Student: The target is an RNA polymerase sigma factor 70 region 4 type 2 domain-containing protein from Verrucomicrobiae.

Target sequence: MSRREDPTEPNRSLQWQRWIDEHAEVFFLYARQQTRCEADAQDVLQESLVETWSKASDEVPPRAVVFATIRRRAIDLGRSIDRRTRRESEVANTDDWFINDVGATDTDAFIQTQIARLPDDLREVLILRVWGEMTFPAIAQLLAIPVATATSRYRYAVERLKPNLTELQP

Starting minibinder: QLTKEELKEKWREVFKLYLKHGKFYKIINPNFIISKILNGGDDDDDDEEEEEEEEESEEEKEERKELAKKDAKNMFEYLEALKKLL

Predicted structure:
């Protein structure tokens, strides 16, 4: 009486829908962090999703594998483009760094600017910790750095942000 | 019959719609950041008191969610097609 008890194609699509609903924002944020512009972030994210889902067979890819794939592909893209000036020039350039909705508040824009002004290494750990909800050991493994370094980078990111965030609170 | 480049472009277009219809572009939330950073960072604080409850009716909310589901399904179909070409 059992029908074909595994119609894998429909189940895979449902797995995708639930999975992407849970992770789309942080995967895109990390891809944006790793790239110079939204178009590059979308290209890296798209290719990372294709790669990780192709390897995952019947399961969803682990989140850490997707982050690692995004990081690797963004590095390869940057090497191909040679975007050294990107790191040097635009400390104050926050356009399209994050996806903003229409009517974003001045407070939202201010916070986005402060995060965008962080050094890349500090901002990376901040994003993985706060939005990625990764543990410091997991971040350390992803970035191939000591756990103490991951912890220190997060702490330095917070210390750079705290004075500016304190201005938003009494 | 779409080429690889056309599939990539369609995926990008639907991904932008997906982010919009799902309201996934609240990347920075001041209260979330303030709570995580100023309060020590390890508390599970489920306060999501962004400016929800805008001027969106229940019918508009339901329609938006249905569009997001359609967008996610279309992304998957484009992703699967790209896998076959790559």
């Amino acid at each position: 009486m059992s029908r074909r008890e595994d119609p894998t194609e429909p189940n895979r699509s449902l797995q995708w829908q639930r999975w992407i609903d849970e992770h789309a924002e942080v995967f895109f944020l990390y891809a944006r962090q790793q790239t110079r512009c939204e178009a590059d972030a979308q290209d890296v994210l798209q290719e990372s999703l294709v790669e990780t889902w192709s390897k995952a067979s019947d399961e969803v890819p682990p989140r850490a594998v997707v982050f690692a794939t995004i990081r690797r592909r963004a590095i390869d893209l940057g090497r191909s483009i040679d975007r050294r000036t990107r790191r040097e020039s635009e400390v104050a350039n926050t356009d399209d760094w994050f996806i903003n909705d229409v009517g974003a508040t001045d407070t939202d824009a201010f916070i986005q600017t402060q995060i965008a002004r962080l050094p890349d290494d500090l901002r990376e750990v901040l994003i993985l910790r706060v939005w990625g909800e990764m543990t410091f050991p997991a971040i350390a493994q992803l970035l191939a750095i000591p756990v103490a370094t991951a912890t220190s980078r997060y702490r330095y990111a917070v210390e750079r942000l705290k004075p500016n965030l304190t201005e938003l609170q009494p | 019959q779409l080429t690889k480049e056309e599939l990539k472009e369609k995926w990008r277009e639907v991904f932008k719609l997906y982010l919009k219809h799902g309201k996934f572009y609240k990347i920075i939330n001041p209260n979330f950041i303030i709570s995580k950073i100023l309060n020590g960072g390890d508390d599970d604080d489920d306060d999501e008191e962004e400016e929800e409850e805008e001027e969106e009716s229940e019918e508009e909310k339901e329609e938006r969610k249905e569009l997001a589901k359609k967008d996610a399904k279309n992304m998957f179909e484009y992703l699967e097609a790209l896998k076959k070409l790559l």

Tutor: All structures and binding effects here are computed by a model, not measured.

Student: What happens in the first trial, Y25H? The binder's Y25, in helix 2, rests against the target's I99 and D101.

Tutor: The variant is more likely to bind, by the model, and becomes the parent sequence. Yet H25 makes no lasting contact with the target, and the binder's F32 and L79 each lose one. The contacts do not explain the gain.

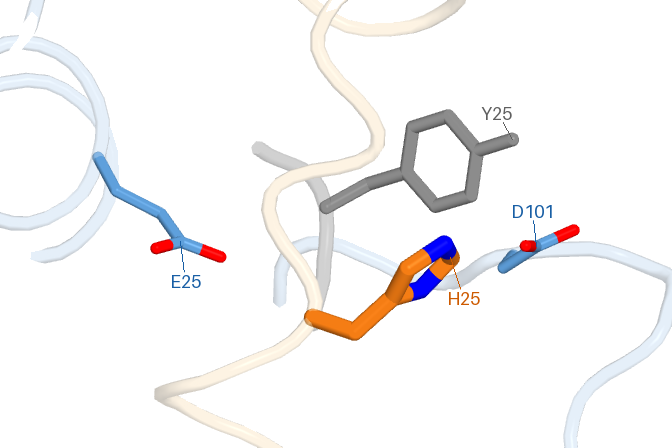
Y25H near target E25 and D101, with the old binder overlaid on the new pose, the old side chain gray, the new one orange and target residues blue. Only one of the repeated predictions is pictured each time, with dashes for its possible hydrogen bonds; only those that persist from model to model count as bonds in the text.

Student: In binder helix 1, R12 forms a salt bridge with the target's D43. What does R12Y do?

Tutor: It is computed to be strongly unfavorable, so R12 stays. Tyrosine lies against target Q42, but a neutral ring cannot replace the charge pairing with D43, which probably accounts for the drop.

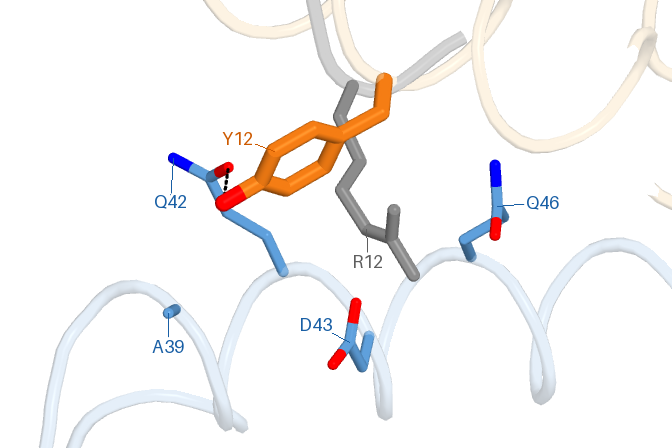
R12Y beside target A39, Q42, D43 and Q46.

Student: How about L38W? This leucine in binder helix 3 sits against target K162 and L165.

Tutor: That design is far inferior by the score and is set aside. W38 touches target T166 instead, and the pose moves. Although the binder's F32 and I37 gain contacts, the indole seems too bulky for the leucine's place against L165.

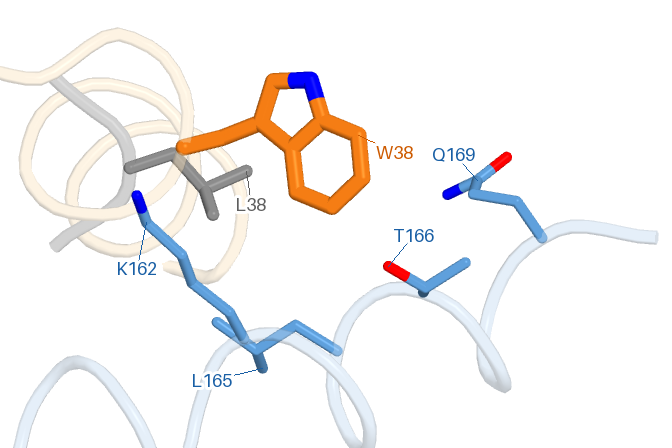
L38W with target K162, L165, T166 and Q169.

Student: The binder's Y18, in helix 1, packs against target I20 and A24 and hydrogen bonds to the D21 side chain and the backbone of I20 and D21. What comes of Y18L?

Tutor: The model makes it much less likely to bind, and Y18 is kept. Leucine only grazes target I20, D21, A24 and E25, and the binder repositions. Shorter and lacking a hydroxyl, it presumably can neither fill the site nor satisfy its polar groups.

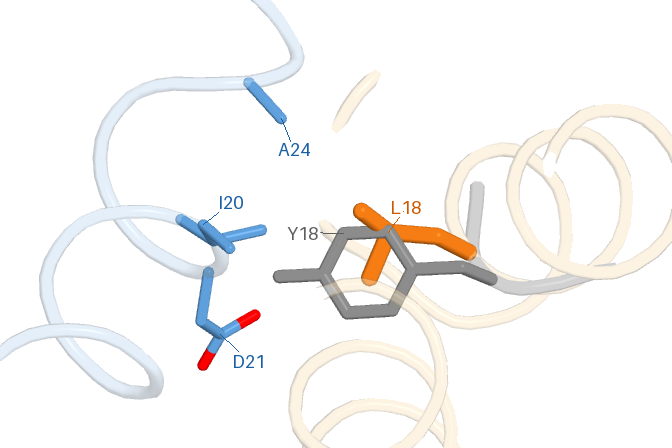
Y18L next to target I20, D21 and A24.

Student: And L82N, in binder helix 5, where leucine leans on target Q46 and V50?

Tutor: It is computed to be very unfavorable and is dropped. The model cannot place this variant with confidence, so there are no new contacts to interpret. A polar amide is plausibly a poor cover for the nonpolar V50.

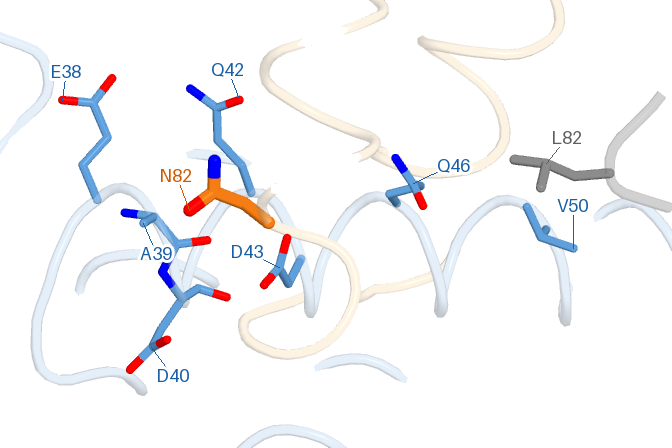
L82N overlaid on the earlier design's pose, near target Q42, D43, Q46 and V50.

Student: F24, in binder helix 2, lies against the target's E25. How does F24W fare?

Tutor: It is superior by the score, and the parent sequence now carries Y25H/F24W. W24 keeps the E25 contact and also reaches target F28 and L29, while binder P30 picks up target Q112. The larger ring likely covers hydrophobic surface that phenylalanine leaves open.

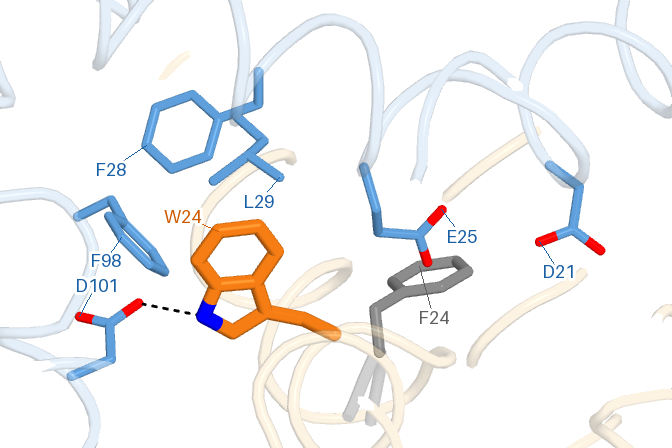
F24W with target E25, F28 and L29 among the surrounding residues.

Student: What about R12S, at the binder arginine that pairs with target D43?

Tutor: Binding is far less likely, by the model, so the parent sequence stands. Serine has no persistent partner, the pose shifts, and the binder's W24, P30 and I34 lose contacts with target L29, Q112 and L165, respectively. A large and a small neutral replacement both do badly, which suggests that the salt bridge is what matters.

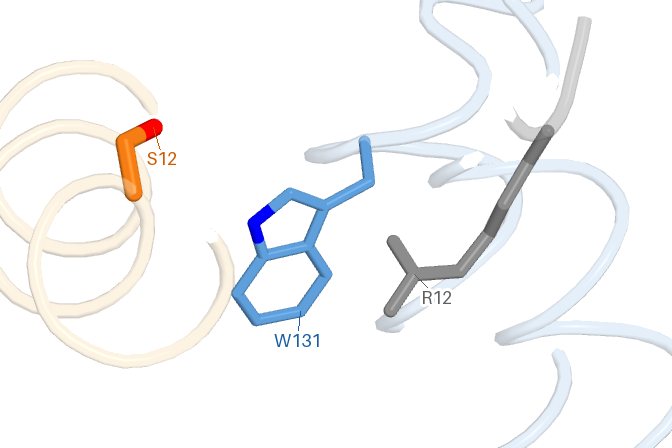
R12S with the old binder overlaid on the new pose and target W131 drawn.

Student: A72 in binder helix 5 touches target D21. What is the effect of A72T?

Tutor: The two designs are about level by the score, and A72 stays. Threonine contacts target Q17 and I20 as well as D21, and binder I37 gains target L126. There appears to be room for a slightly larger residue, but extra contacts need not improve the prediction.

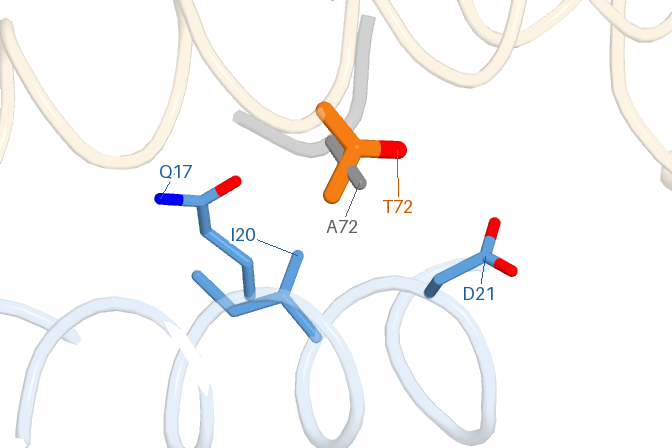
A72T beside target Q17, I20 and D21.

Student: On the same helix, the binder's L79 packs against target L49 and V50. What does L79Q give?

Tutor: A variant that is much inferior by the score, with no reliably predicted pose. L79 is retained. As with L82N, the likely cost is putting a polar amide against aliphatic side chains, though the uncertain structure cannot confirm it.

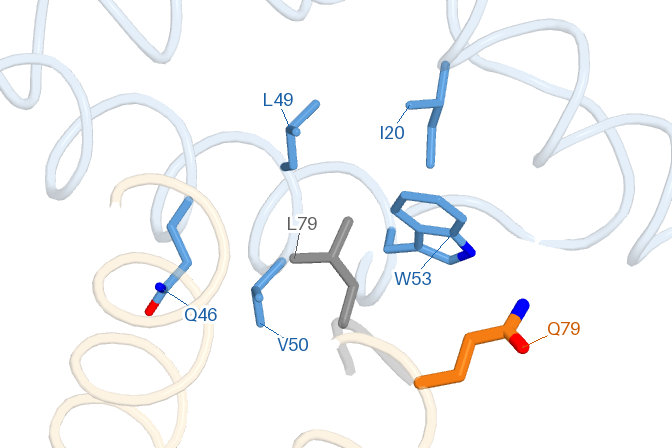
L79Q overlaid on the earlier design's pose, near target Q46, L49, V50 and W53.

Student: The next trial is I28L/F32M. Binder I28, in helix 2, touches target F98 and hydrogen bonds through its backbone to Q112. Binder F32, in helix 3, just brushes target W131.

Tutor: The pair is computed to be unfavorable, and neither substitution is kept. L28 contacts target F98, Q112 and W131 but lacks the backbone hydrogen bond, M32 settles against W131, and binder P30 trades target Q112 for I111. Losing that hydrogen bond may outweigh the added packing, but neither substitution can be blamed individually.

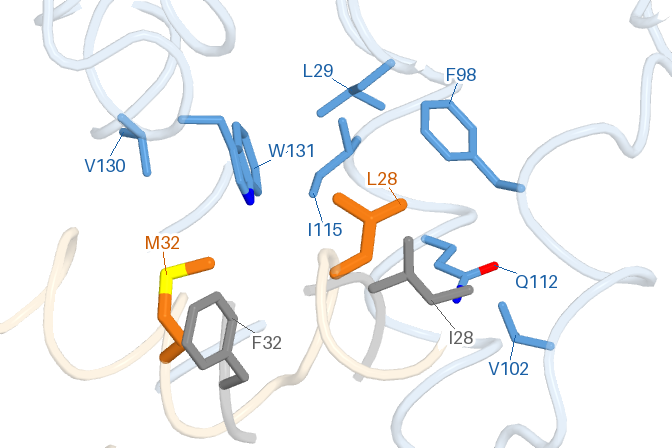
I28L/F32M with target F98, Q112, V130 and W131 among the residues drawn.

Student: And F32R alone, replacing that light touch on target W131?

Tutor: It is less likely to bind, by the model, so F32 remains. R32 forms a salt bridge with target E133, and the binder's K16, I28 and P30 gain contacts. However, the pose shifts: binder Y18 stops packing against target D21 and E25, and binder K23 loses its backbone hydrogen bond to E25. The new charge pair may not repay the disturbance to that acidic patch.

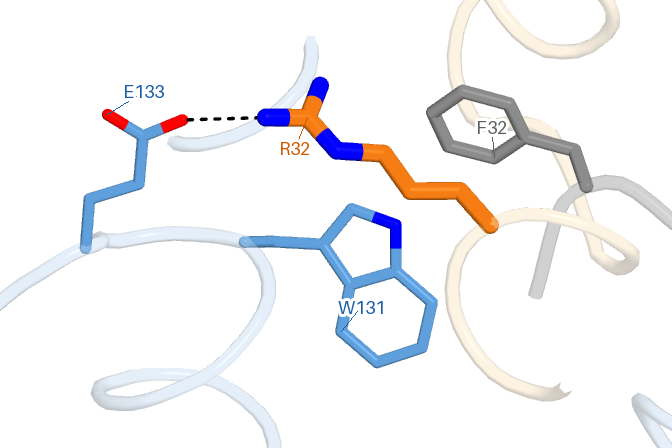
F32R near target W131 and E133.

Student: F76, in binder helix 5, nestles among target S13, W16, Q17, I20 and W53. How does F76Y compare?

Tutor: It is inferior by the score and is not carried forward. Y76 keeps target S13, W16 and W53 and reaches the target's R12, but leaves Q17 and I20. Binder Y18 also rearranges, gaining target I20 and A24 while losing its side-chain hydrogen bond with D21 and its packing on D21 and E25. The added hydroxyl may push the ring out of a snug fit.

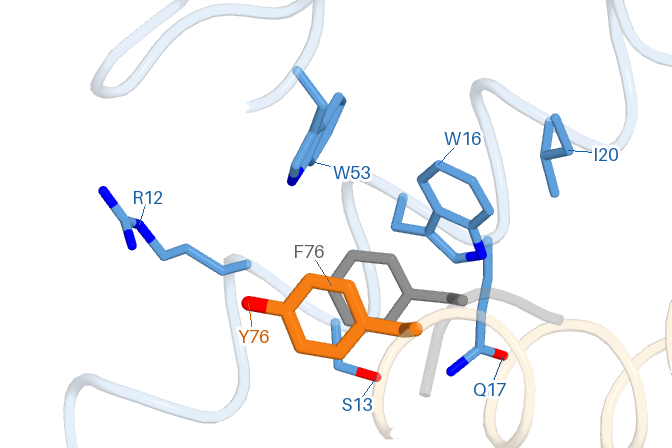
F76Y among target R12, S13, W16, Q17, I20 and W53.

Student: In the current parent sequence, Y18 packs against and hydrogen bonds to target D21 and E25, and also bonds to the D21 backbone. What about Y18W?

Tutor: The substitution is computed to be highly unfavorable, so tyrosine stays. W18 packs against target D21, A24 and E25 and still hydrogen bonds to D21, but the bonds to E25 and the D21 backbone disappear, as does binder K23's bond to E25. Taken with Y18L, this suggests that the site needs tyrosine's particular shape and hydroxyl placement.

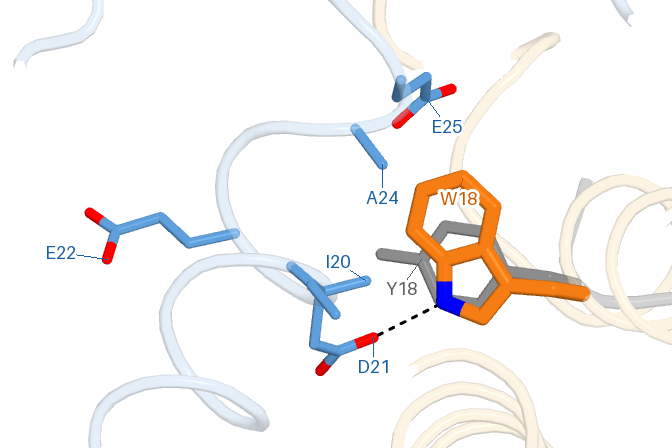
Y18W beside target I20, D21, E22, A24 and E25.

Student: K8, in binder helix 1, forms a salt bridge with target E47 and meets Q46 through packing and a backbone hydrogen bond. What happens with K8D?

Tutor: By the model, it is much less likely to bind, and no dependable pose emerges. K8 is kept. Aspartate would bring a negative charge near E47, probably turning attraction into repulsion.

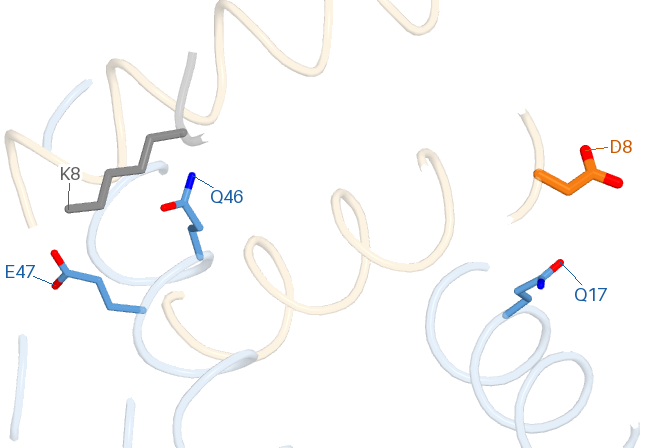
K8D overlaid on the earlier design's pose, with target Q17, Q46 and E47.

Student: What of I27L/I28M, in binder helix 2? I27 touches target E25 and W131, with a backbone hydrogen bond to W131. I28 touches target F98, with a backbone hydrogen bond to Q112.

Tutor: Together they are computed to be favorable, and both join the parent sequence. L27 gives up E25 but keeps both interactions with W131. M28 retains F98 and the Q112 hydrogen bond while adding target L29 and W131. Flexible methionine may fill this hydrophobic patch without displacing the backbone, unlike what is seen with I28L/F32M, but the credit belongs to the pair.

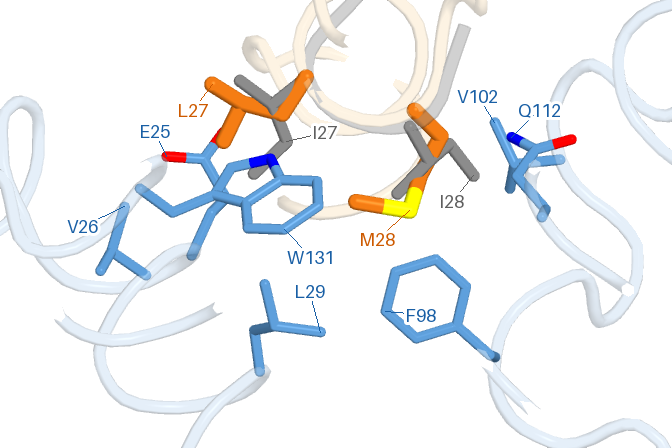
I27L/I28M with target E25, L29, F98, Q112 and W131 among the residues drawn.

Student: Which design is best overall?

Tutor: The one carrying F24W/Y25H/I27L/I28M. By the model, it is far more likely to bind than the starting design, and its interface is predicted with confidence.

Final sequence: QLTKEELKEKWREVFKLYLKHGKWHKLMNPNFIISKILNGGDDDDDDEEEEEEEEESEEEKEERKELAKKDAKNMFEYLEALKKLL

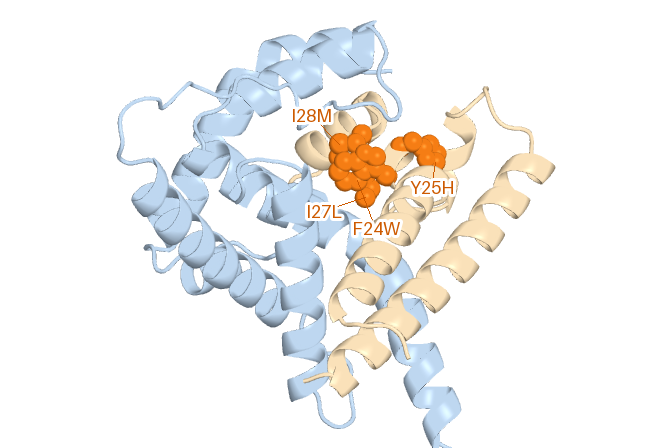
The whole final complex, with the target pale blue, the binder pale orange and side chains that differ from the start as orange spheres.

Student: So what does this target want from a binder?

Tutor: In helix 1, the predictions favor positive side chains at binder positions 8 and 12, facing target E47 and D43, and tyrosine at 18 to hydrogen bond with target D21 and E25. In helix 5, they favor phenylalanine at 76 against target W16 and W53, and leucines at 79 and 82 over target V50. In helix 3, leucine at 38 suits target L165.

The predicted gains all come from helix 2: tryptophan at 24 reaching target F28 and L29, the L27/M28 pair around target W131 with its backbone hydrogen bonds intact, and histidine at 25, for reasons that remain unclear. Position 72 accepts alanine or threonine.

The predictions argue against removing or reversing the charges at 8 and 12, replacing Y18, putting polar amides at 79 or 82, and adding bulk at 38 or a hydroxyl at 76. They also disfavor arginine at 32, whose new salt bridge comes with lost contacts elsewhere.